The starting design is a 68-residue minibinder against a NigD-like C-terminal beta sandwich domain-containing protein from Sunxiuqinia. It lays its third strand alongside a target strand and rests its second helix on the neighbouring surface. All structures and binding outcomes here come from computed predictions, not measurements.

Target sequence: MNKFSLILLLAFIWACTEKQEVPDLKIKTTGVSDYVDLNFSNADSLMNDPVKINTVKVEGDLLIVNLSYGGGCKVHTIDLARVHPWCGTPPLPPPSFEIRHNANNDFCEAWFTETLQFDISRLRESGESPVTFTFSATGYGDEHFQKELSYEFE

Starting binder: GITVERYTREEVEEELGVDADRFKYGPYLYVIRDDDDNSATVAPRDDDEDIEEFLEEEVEMFLEMLAQ

Here is the predicted structure of the unmutated complex.
């Protein structure tokens, strides 16, 4: 009488073990990326390896970041994350962005500098211009970068 | 265009803000640049390495890293 339960468990096991693609498909061919929303439930989904911020500015709908990191042997990914408050009462803090760097344990000695462009136009959803926000990144050693910026739109 | 320039350890620190102590070998470092404010600072690994061959390989790696 329990043969159906065993078959269902095997089918669920196969569905639950559906192979996760192991592709490094994060190819930045366009030069402009969107940002990722981080909240309490997915806060650990992005690595936070060190990065040095050289400059950051807003031009039109783009946050333009010049940054540096060590590597040369493995694929790195760099994301802009909007970090949402876990718990808070009004007035809510301004929007907060972080750079999230996955160095893939690349211990090679080369020092790279890149200019990255992130579309921040989703901030228009606040309805009012300008939008003041903070930008931060975890640096090498005990260093931490933080800057307040303003996004103007019409 | 790609350019390659040779720097002393002092020059990379003073002009580029790069920590030269990151690199273990040699008095010279090489900076590879494109036209879009991307760069790589590299050092030959051993004292008798063929510099032209080394730089050709490092330029190729720089371009591969940017394409990712």
């Amino acid at each position: 009488m329990n043969k159906f339960s065993l078959i269902l468990l095997l089918a669920f096991i196969w569905a639950c073990t559906e192979k996760q693609e192991v592709p490094d498909l994060k190819i930045k061919t366009t030069g402009v990326s969107d940002y990722v929303d981080l909240n309490f439930s997915n806060a650990d989904s992005l690595m936070n390896d060190p990065v040095k911020i050289n400059t950051v500015k807003v031009e039109g709908d783009l946050l333009i970041v010049n940054l540096s990191y060590g590597g040369g042997c493995k694929v790195h990914t760099i994301d802009l994350a909007r970090v949402h408050p876990w718990c808070g009462t009004p007035p809510l803090p301004p929007p907060s962005f972080e750079i999230r760097h996955n160095a893939n344990n690349d211990f090679c000695e080369a020092w790279f500098t890149e200019t990255l462009q992130f579309d921040i136009s989703r901030l228009r959803e606040s309805g009012e211009s300008p939008v003041t926000f903070t930008f931060s990144a975890t640096g090498y050693g005990d260093e931490h970068f933080q800057k307040e910026l303003s996004y103007e739109f019409e | 265009g790609i350019t390659v320039e040779r720097y002393t350890r002092e020059e990379v620190e003073e002009e580029l803000g790069v920590d030269a102590d990151r690199f273990k070998y040699g008095p010279y470092l090489y900076v590879i640049r494109d036209d879009d404010d991307n760069s790589a600072t590299v050092a030959p690994r051993d004292d008798d390495e063929d510099i032209e061959e080394f730089l050709e390989e490092e330029v190729e790696m720089f371009l591969e890293m940017l394409a990712q």

Binder S39 and T41 pair backbone to backbone with target T113 and W111, and binder N38 hydrogen bonds to the backbone of T115. In a binder loop, V18, R22 and F23 cover target W111 and E109, with R22 also bonding to the backbone of C108, E109 and A110. Binder A40, F62 and M65 surround target F112, while the helix and tail also reach target G72, V75, H76 and E114.

Each mutant is built on the best design so far, which I call the template. Swaps always refer to binder residues.

## Mutant 1: V18K

V18K puts a charge in place of the loop valine that leans on target W111. In a comparison, it is predicted to come out behind the template.

K18 forms a salt bridge with target E143 instead, and the binder shifts. Binder L16 now meets W111 and D19 pairs with target K52, but R22 loses its bond to the E109 backbone. The new charge pairs apparently don't make up for disturbing the loop.

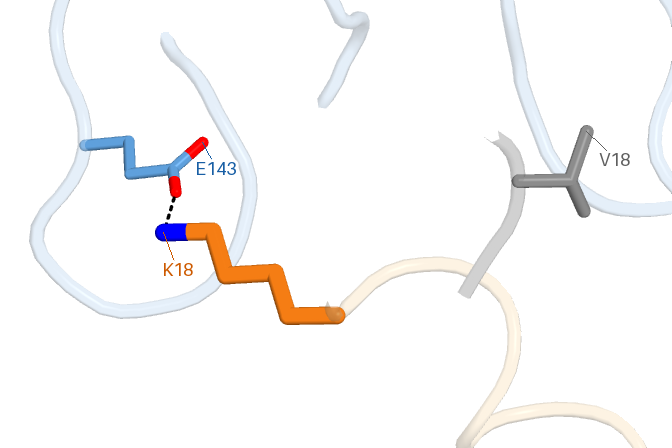
V18K near target E143, with the old binder laid onto the new pose, the old side chain gray, the new one orange and the target residue blue. The close-ups each come from a single predicted structure, whose polar contacts are dashed; the text follows the consensus of the predictions, so the two can differ.

## Mutant 2: F23I

F23 lies against target E109, and F23I trades its ring for a branched aliphatic chain. Carrying this swap, the binder is expected to attach much less firmly.

The model finds no reliable placement, so there are no new contacts to read. The flat ring may be needed to cover E109 or to support the binder's own loop.

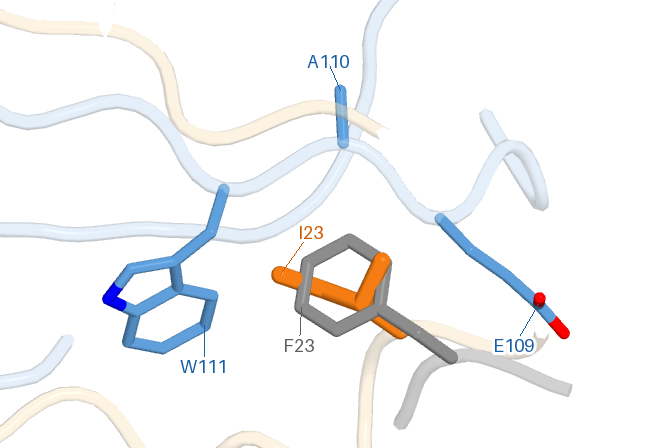
F23I with target E109, A110 and W111.

## Mutant 3: K24P/T41A

Loop residue K24 only grazes target E109, while T41 pairs with the backbone of target W111. The K24P/T41A variant is predicted to be less able to bind than the template.

A41 keeps the backbone bond, P24 settles against E109, and binder F23 reaches W111 in a shifted pose. Proline may strain the loop, or alanine may make a poorer strand than threonine, but the two effects can't be separated here.

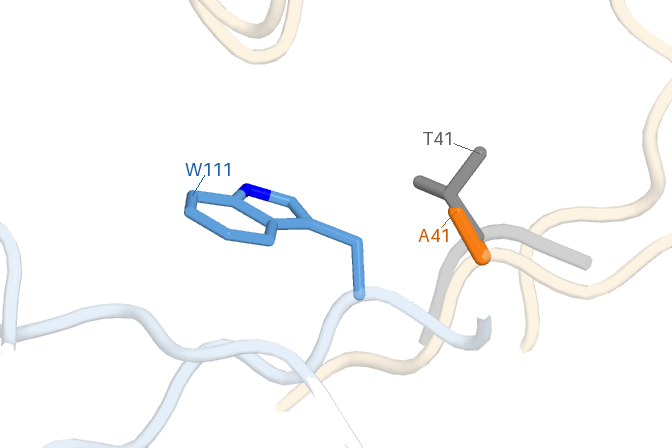
The T41A swap beside target W111.

## Mutant 4: D37H

D37H changes a loop aspartate that only brushes target N66, T113, E114 and T115. If tested, it should fall far behind the template, going by the prediction.

No trustworthy pose emerges, and the light original contacts don't explain so large a loss. Aspartate often stabilizes turns, so it may be shaping the approach to the pairing strand.

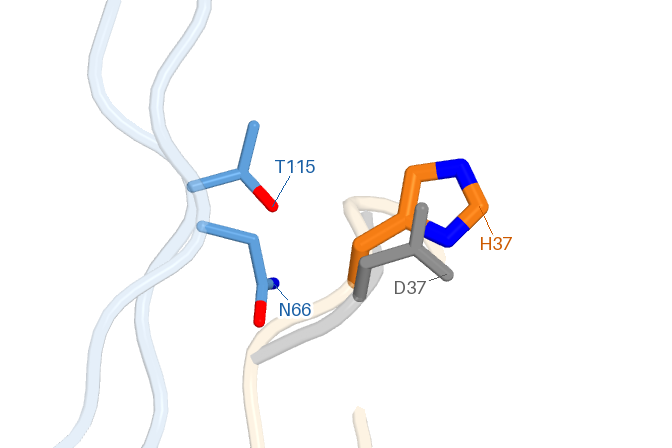
D37H laid onto the earlier design's pose, with target N66 and T115.

## Mutant 5: S39V

S39 shares a backbone hydrogen bond with target T113. With S39V in place, the modelled binder attaches less firmly.

V39 retains that bond, but the pose moves. Valine generally suits strands, so perhaps its extra bulk or the missing hydroxyl matters at this spot. The contacts don't settle it.

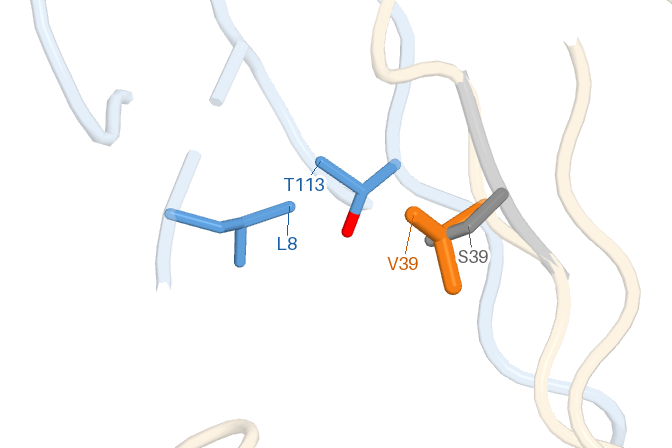
S39V with target L8 and T113, the old binder laid onto the new pose.

## Mutant 6: T41I

T41I gives a larger, nonpolar side chain to the strand residue whose backbone pairs with target W111. This swap is predicted to leave the binder better able to bind, and it becomes the template.

I41 keeps the pairing and adds side-chain packing against W111, while binder K24 gains a backbone hydrogen bond to target E109. Isoleucine preserves threonine's strand-friendly branching, and probably helps by offering the indole more hydrophobic surface.

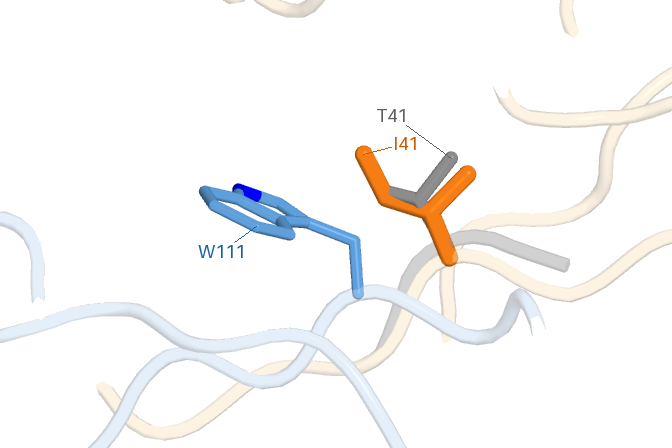
T41I beside target W111.

## Mutant 7: F62Y/L66N

On the helix, F62 rests on target F112 and L66 on target E114. F62Y/L66N makes both more polar, and is expected to finish behind the template.

Y62 hardly reaches F112, and N66 only skims target K28. As the pose shifts, binder D37 trades a bond with target N66 for one with T115. Lost helix packing is the likely cost, though this mutant can't assign it to either swap.

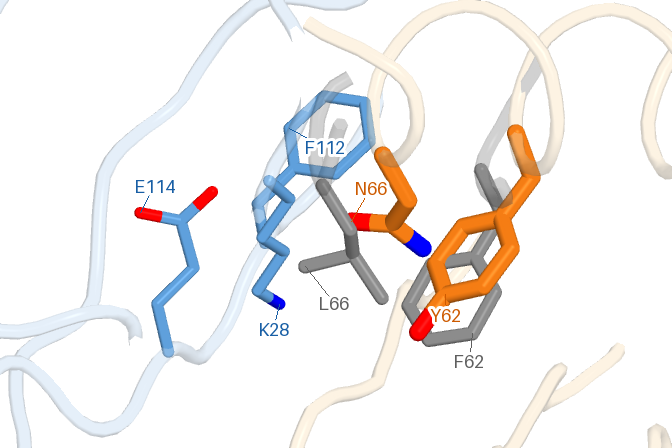
F62Y/L66N with target K28, F112 and E114.

## Mutant 8: M65Q

M65 sits against target H76 and F112, and M65Q substitutes an amide-tipped chain of similar length. Carrying it, the binder is predicted to hold on much more firmly. M65Q joins T41I in the template.

Q65 still contacts both rings, adds packing with target Y69, and hydrogen bonds to Y69, E114 and the H76 backbone. Nearby, binder M61 gains contact around target G72 and K74, and E64 meets V75. The site seems to hold polar partners that methionine leaves unused, and glutamine can both donate and accept hydrogen bonds while filling similar space.

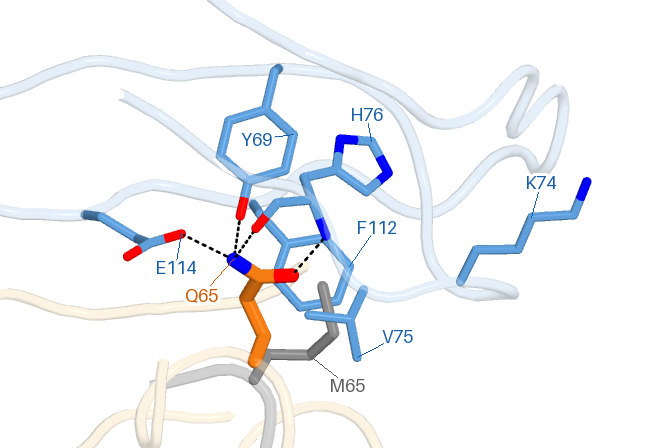
M65Q among target Y69, K74, V75, H76, F112 and E114.

## Mutant 9: Q65I

Q65I puts a branched hydrophobe where glutamine bonds to target Y69, E114 and the H76 backbone. The variant is computed to be far less able to bind.

I65 touches only F112, the pose shifts, and binder M61 and E64 let go of target K74 and V75. Losing the amide's bonds is the likely cause, perhaps made worse by branching so close to the helix backbone.

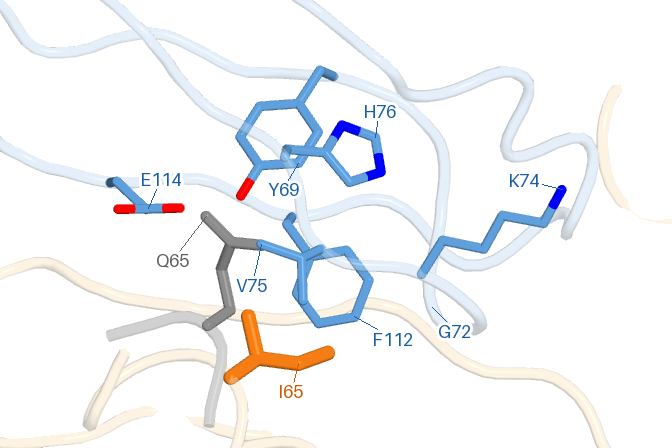
Q65I with target Y69, G72, K74, V75, H76, F112 and E114.

## Mutant 10: F23M

F23M replaces the ring lying on target E109 with a flexible hydrophobic chain. Set against the template, it is predicted to trail by a wide margin.

M23 makes only glancing contact with target E109, A110 and W111. The binder moves, and both R22 and K24 lose their hold on E109. Together with F23I, this suggests that hydrophobicity alone is insufficient and that the ring's shape organizes the loop.

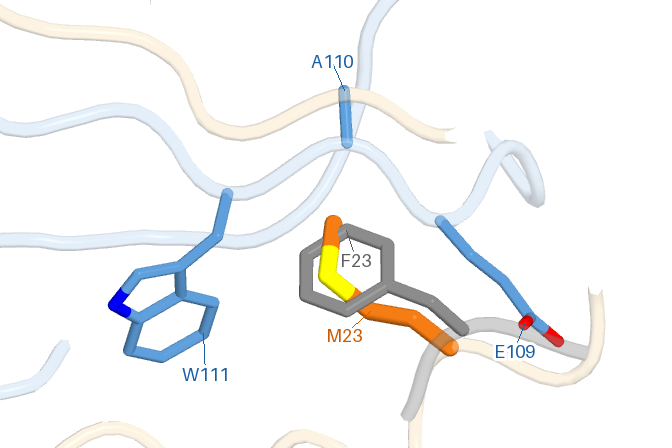
F23M with target E109, A110 and W111.

## Mutant 11: M61Y

Helix residue M61 lies across target G72, K74 and V75. With M61Y, the binder is expected to attach far less firmly.

Y61 itself looks well connected, touching target G72, C73, K74 and F112 and bonding to the K74 backbone. However, the pose shifts, binder E64 leaves V75, and Q65 loses its F112 packing and E114 bond. The rigid ring probably makes room for itself at its neighbours' expense.

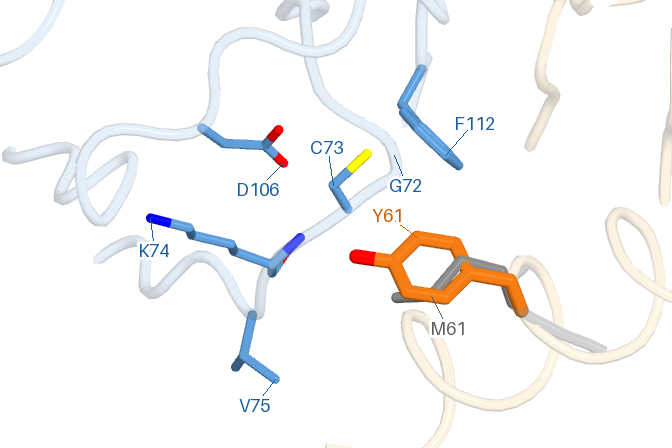
M61Y with target G72, C73, K74, V75, D106 and F112, the old binder laid onto the new pose.

## Mutant 12: A43G/E58R

Neither A43, in a loop, nor E58, on the helix, has a lasting target contact. A43G/E58R is predicted to leave the binder better able to bind, and both swaps enter the template.

R58 forms a salt bridge with target E109, which G43 just brushes. Binder R45 now meets E109 and bonds to the G72 backbone, and M61 trades target K74 for F112. R22's packing and K24's bond with E109 are lost. Turning a negative charge positive near E109 plausibly helps, and glycine may let R45 settle in, but neither swap is tested alone.

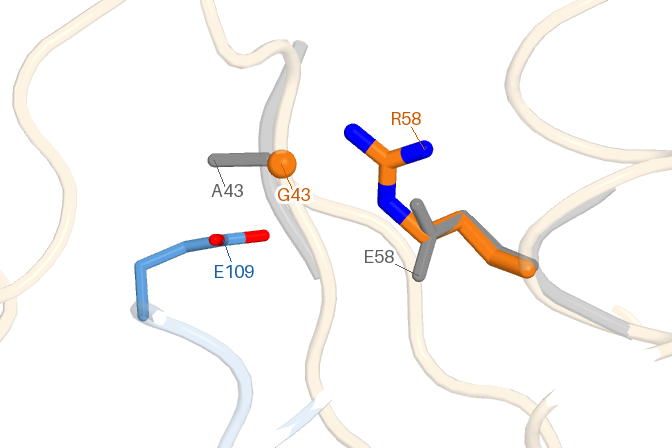
A43G/E58R around target E109.

## Mutant 13: Q65L

In this template, Q65 still bonds to target Y69, E114 and the H76 backbone. If Q65L is tested, the model expects it to land behind.

L65 lies against F112 and E114, but its side chain can't hydrogen bond. Binder F62 and E64 also lose their packing on target F112 and V75. Leucine suits helices well, which points to the missing polar tip as the problem.

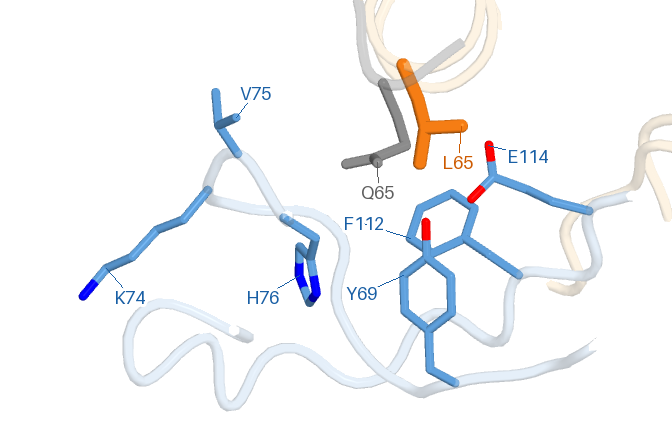
Q65L among target Y69, K74, V75, H76, F112 and E114.

## Mutant 14: Q65S

Q65S offers a short hydroxyl in place of the amide that reaches target Y69, H76 and E114. Carrying it, the binder is predicted to grip less firmly.

S65 keeps only the F112 contact, and in the shifted pose binder R45 loses its salt bridge with target E109. Polarity apparently needs enough reach to be useful here.

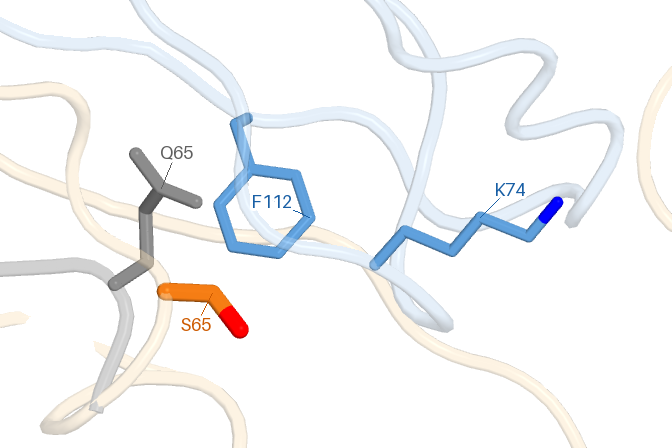
Q65S with target K74 and F112, the old binder laid onto the new pose.

## Mutant 15: Q68M

The terminal Q68 touches target V75 and makes a backbone hydrogen bond to target K28. The Q68M variant is expected to bind about as well as the template, which stays unchanged.

M68 keeps the V75 contact without the K28 bond. A chain end is often mobile, so that bond may be worth little.

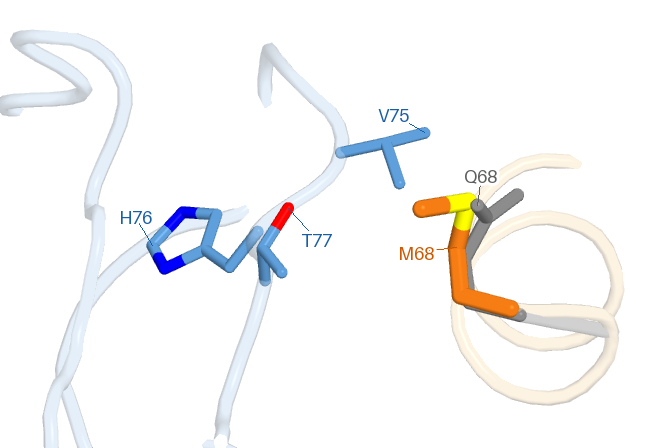
Q68M with target V75, H76 and T77.

## Mutant 16: L66A

L66A trims the helix leucine that rests on target E114. It is predicted to come out roughly level with the template, and isn't carried forward.

A66 has no persistent target contact, Q65 loses its E114 bond, and M61 moves from target F112 to C73. Meanwhile binder N38 meets E114 and D37 bonds to T115. Either these gains compensate, or the lost contacts contribute little.

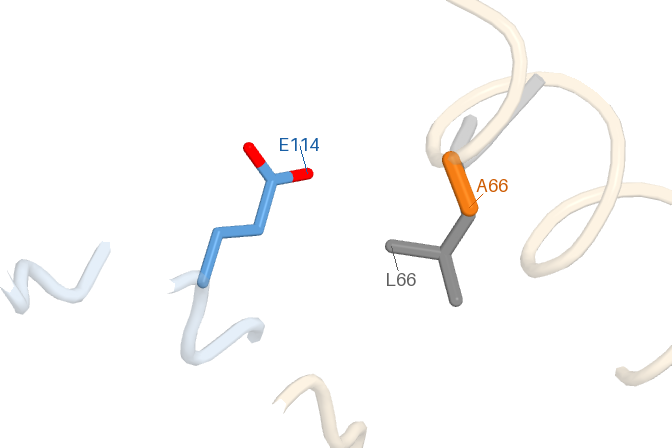
L66A beside target E114.

## What this target wants

The best design is T41I/A43G/E58R/M65Q. It has a confidently modelled interface and is predicted to bind far better than the start.

Final binder: GITVERYTREEVEEELGVDADRFKYGPYLYVIRDDDDNSAIVGPRDDDEDIEEFLEERVEMFLEQLAQ

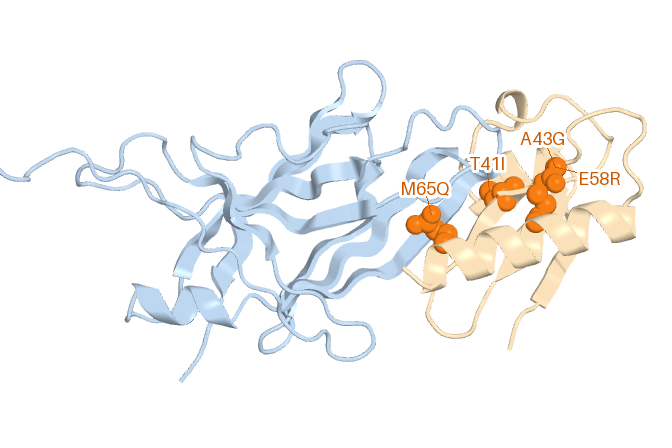
The whole final complex, with the target pale blue, the binder pale orange and side chains that differ from the start as orange spheres.

The predictions favor a binder strand paired with target W111 and T113, with isoleucine at 41 to pack against the tryptophan. On the helix, the clearest preference is glutamine at 65, long enough and polar enough to bond with target Y69 and the H76 backbone while resting on F112. Binder A40, M61 and F62 supply the nonpolar surroundings for that ring. Around target E109, they favor phenylalanine at 23, R22 holding the target backbone, and positive charge from R45 and R58, the last seen only together with G43.

They disfavor aliphatic or short side chains at 65, losing the ring at 23, tyrosine at 61, lysine for V18, and the pairs K24P/T41A and F62Y/L66N. D37 and S39 are best kept despite their modest side-chain contacts, while 66 and 68 tolerate alanine and methionine respectively. Several losing mutants gain contacts while displacing the binder, so the predictions favor new contacts that leave the existing pose intact.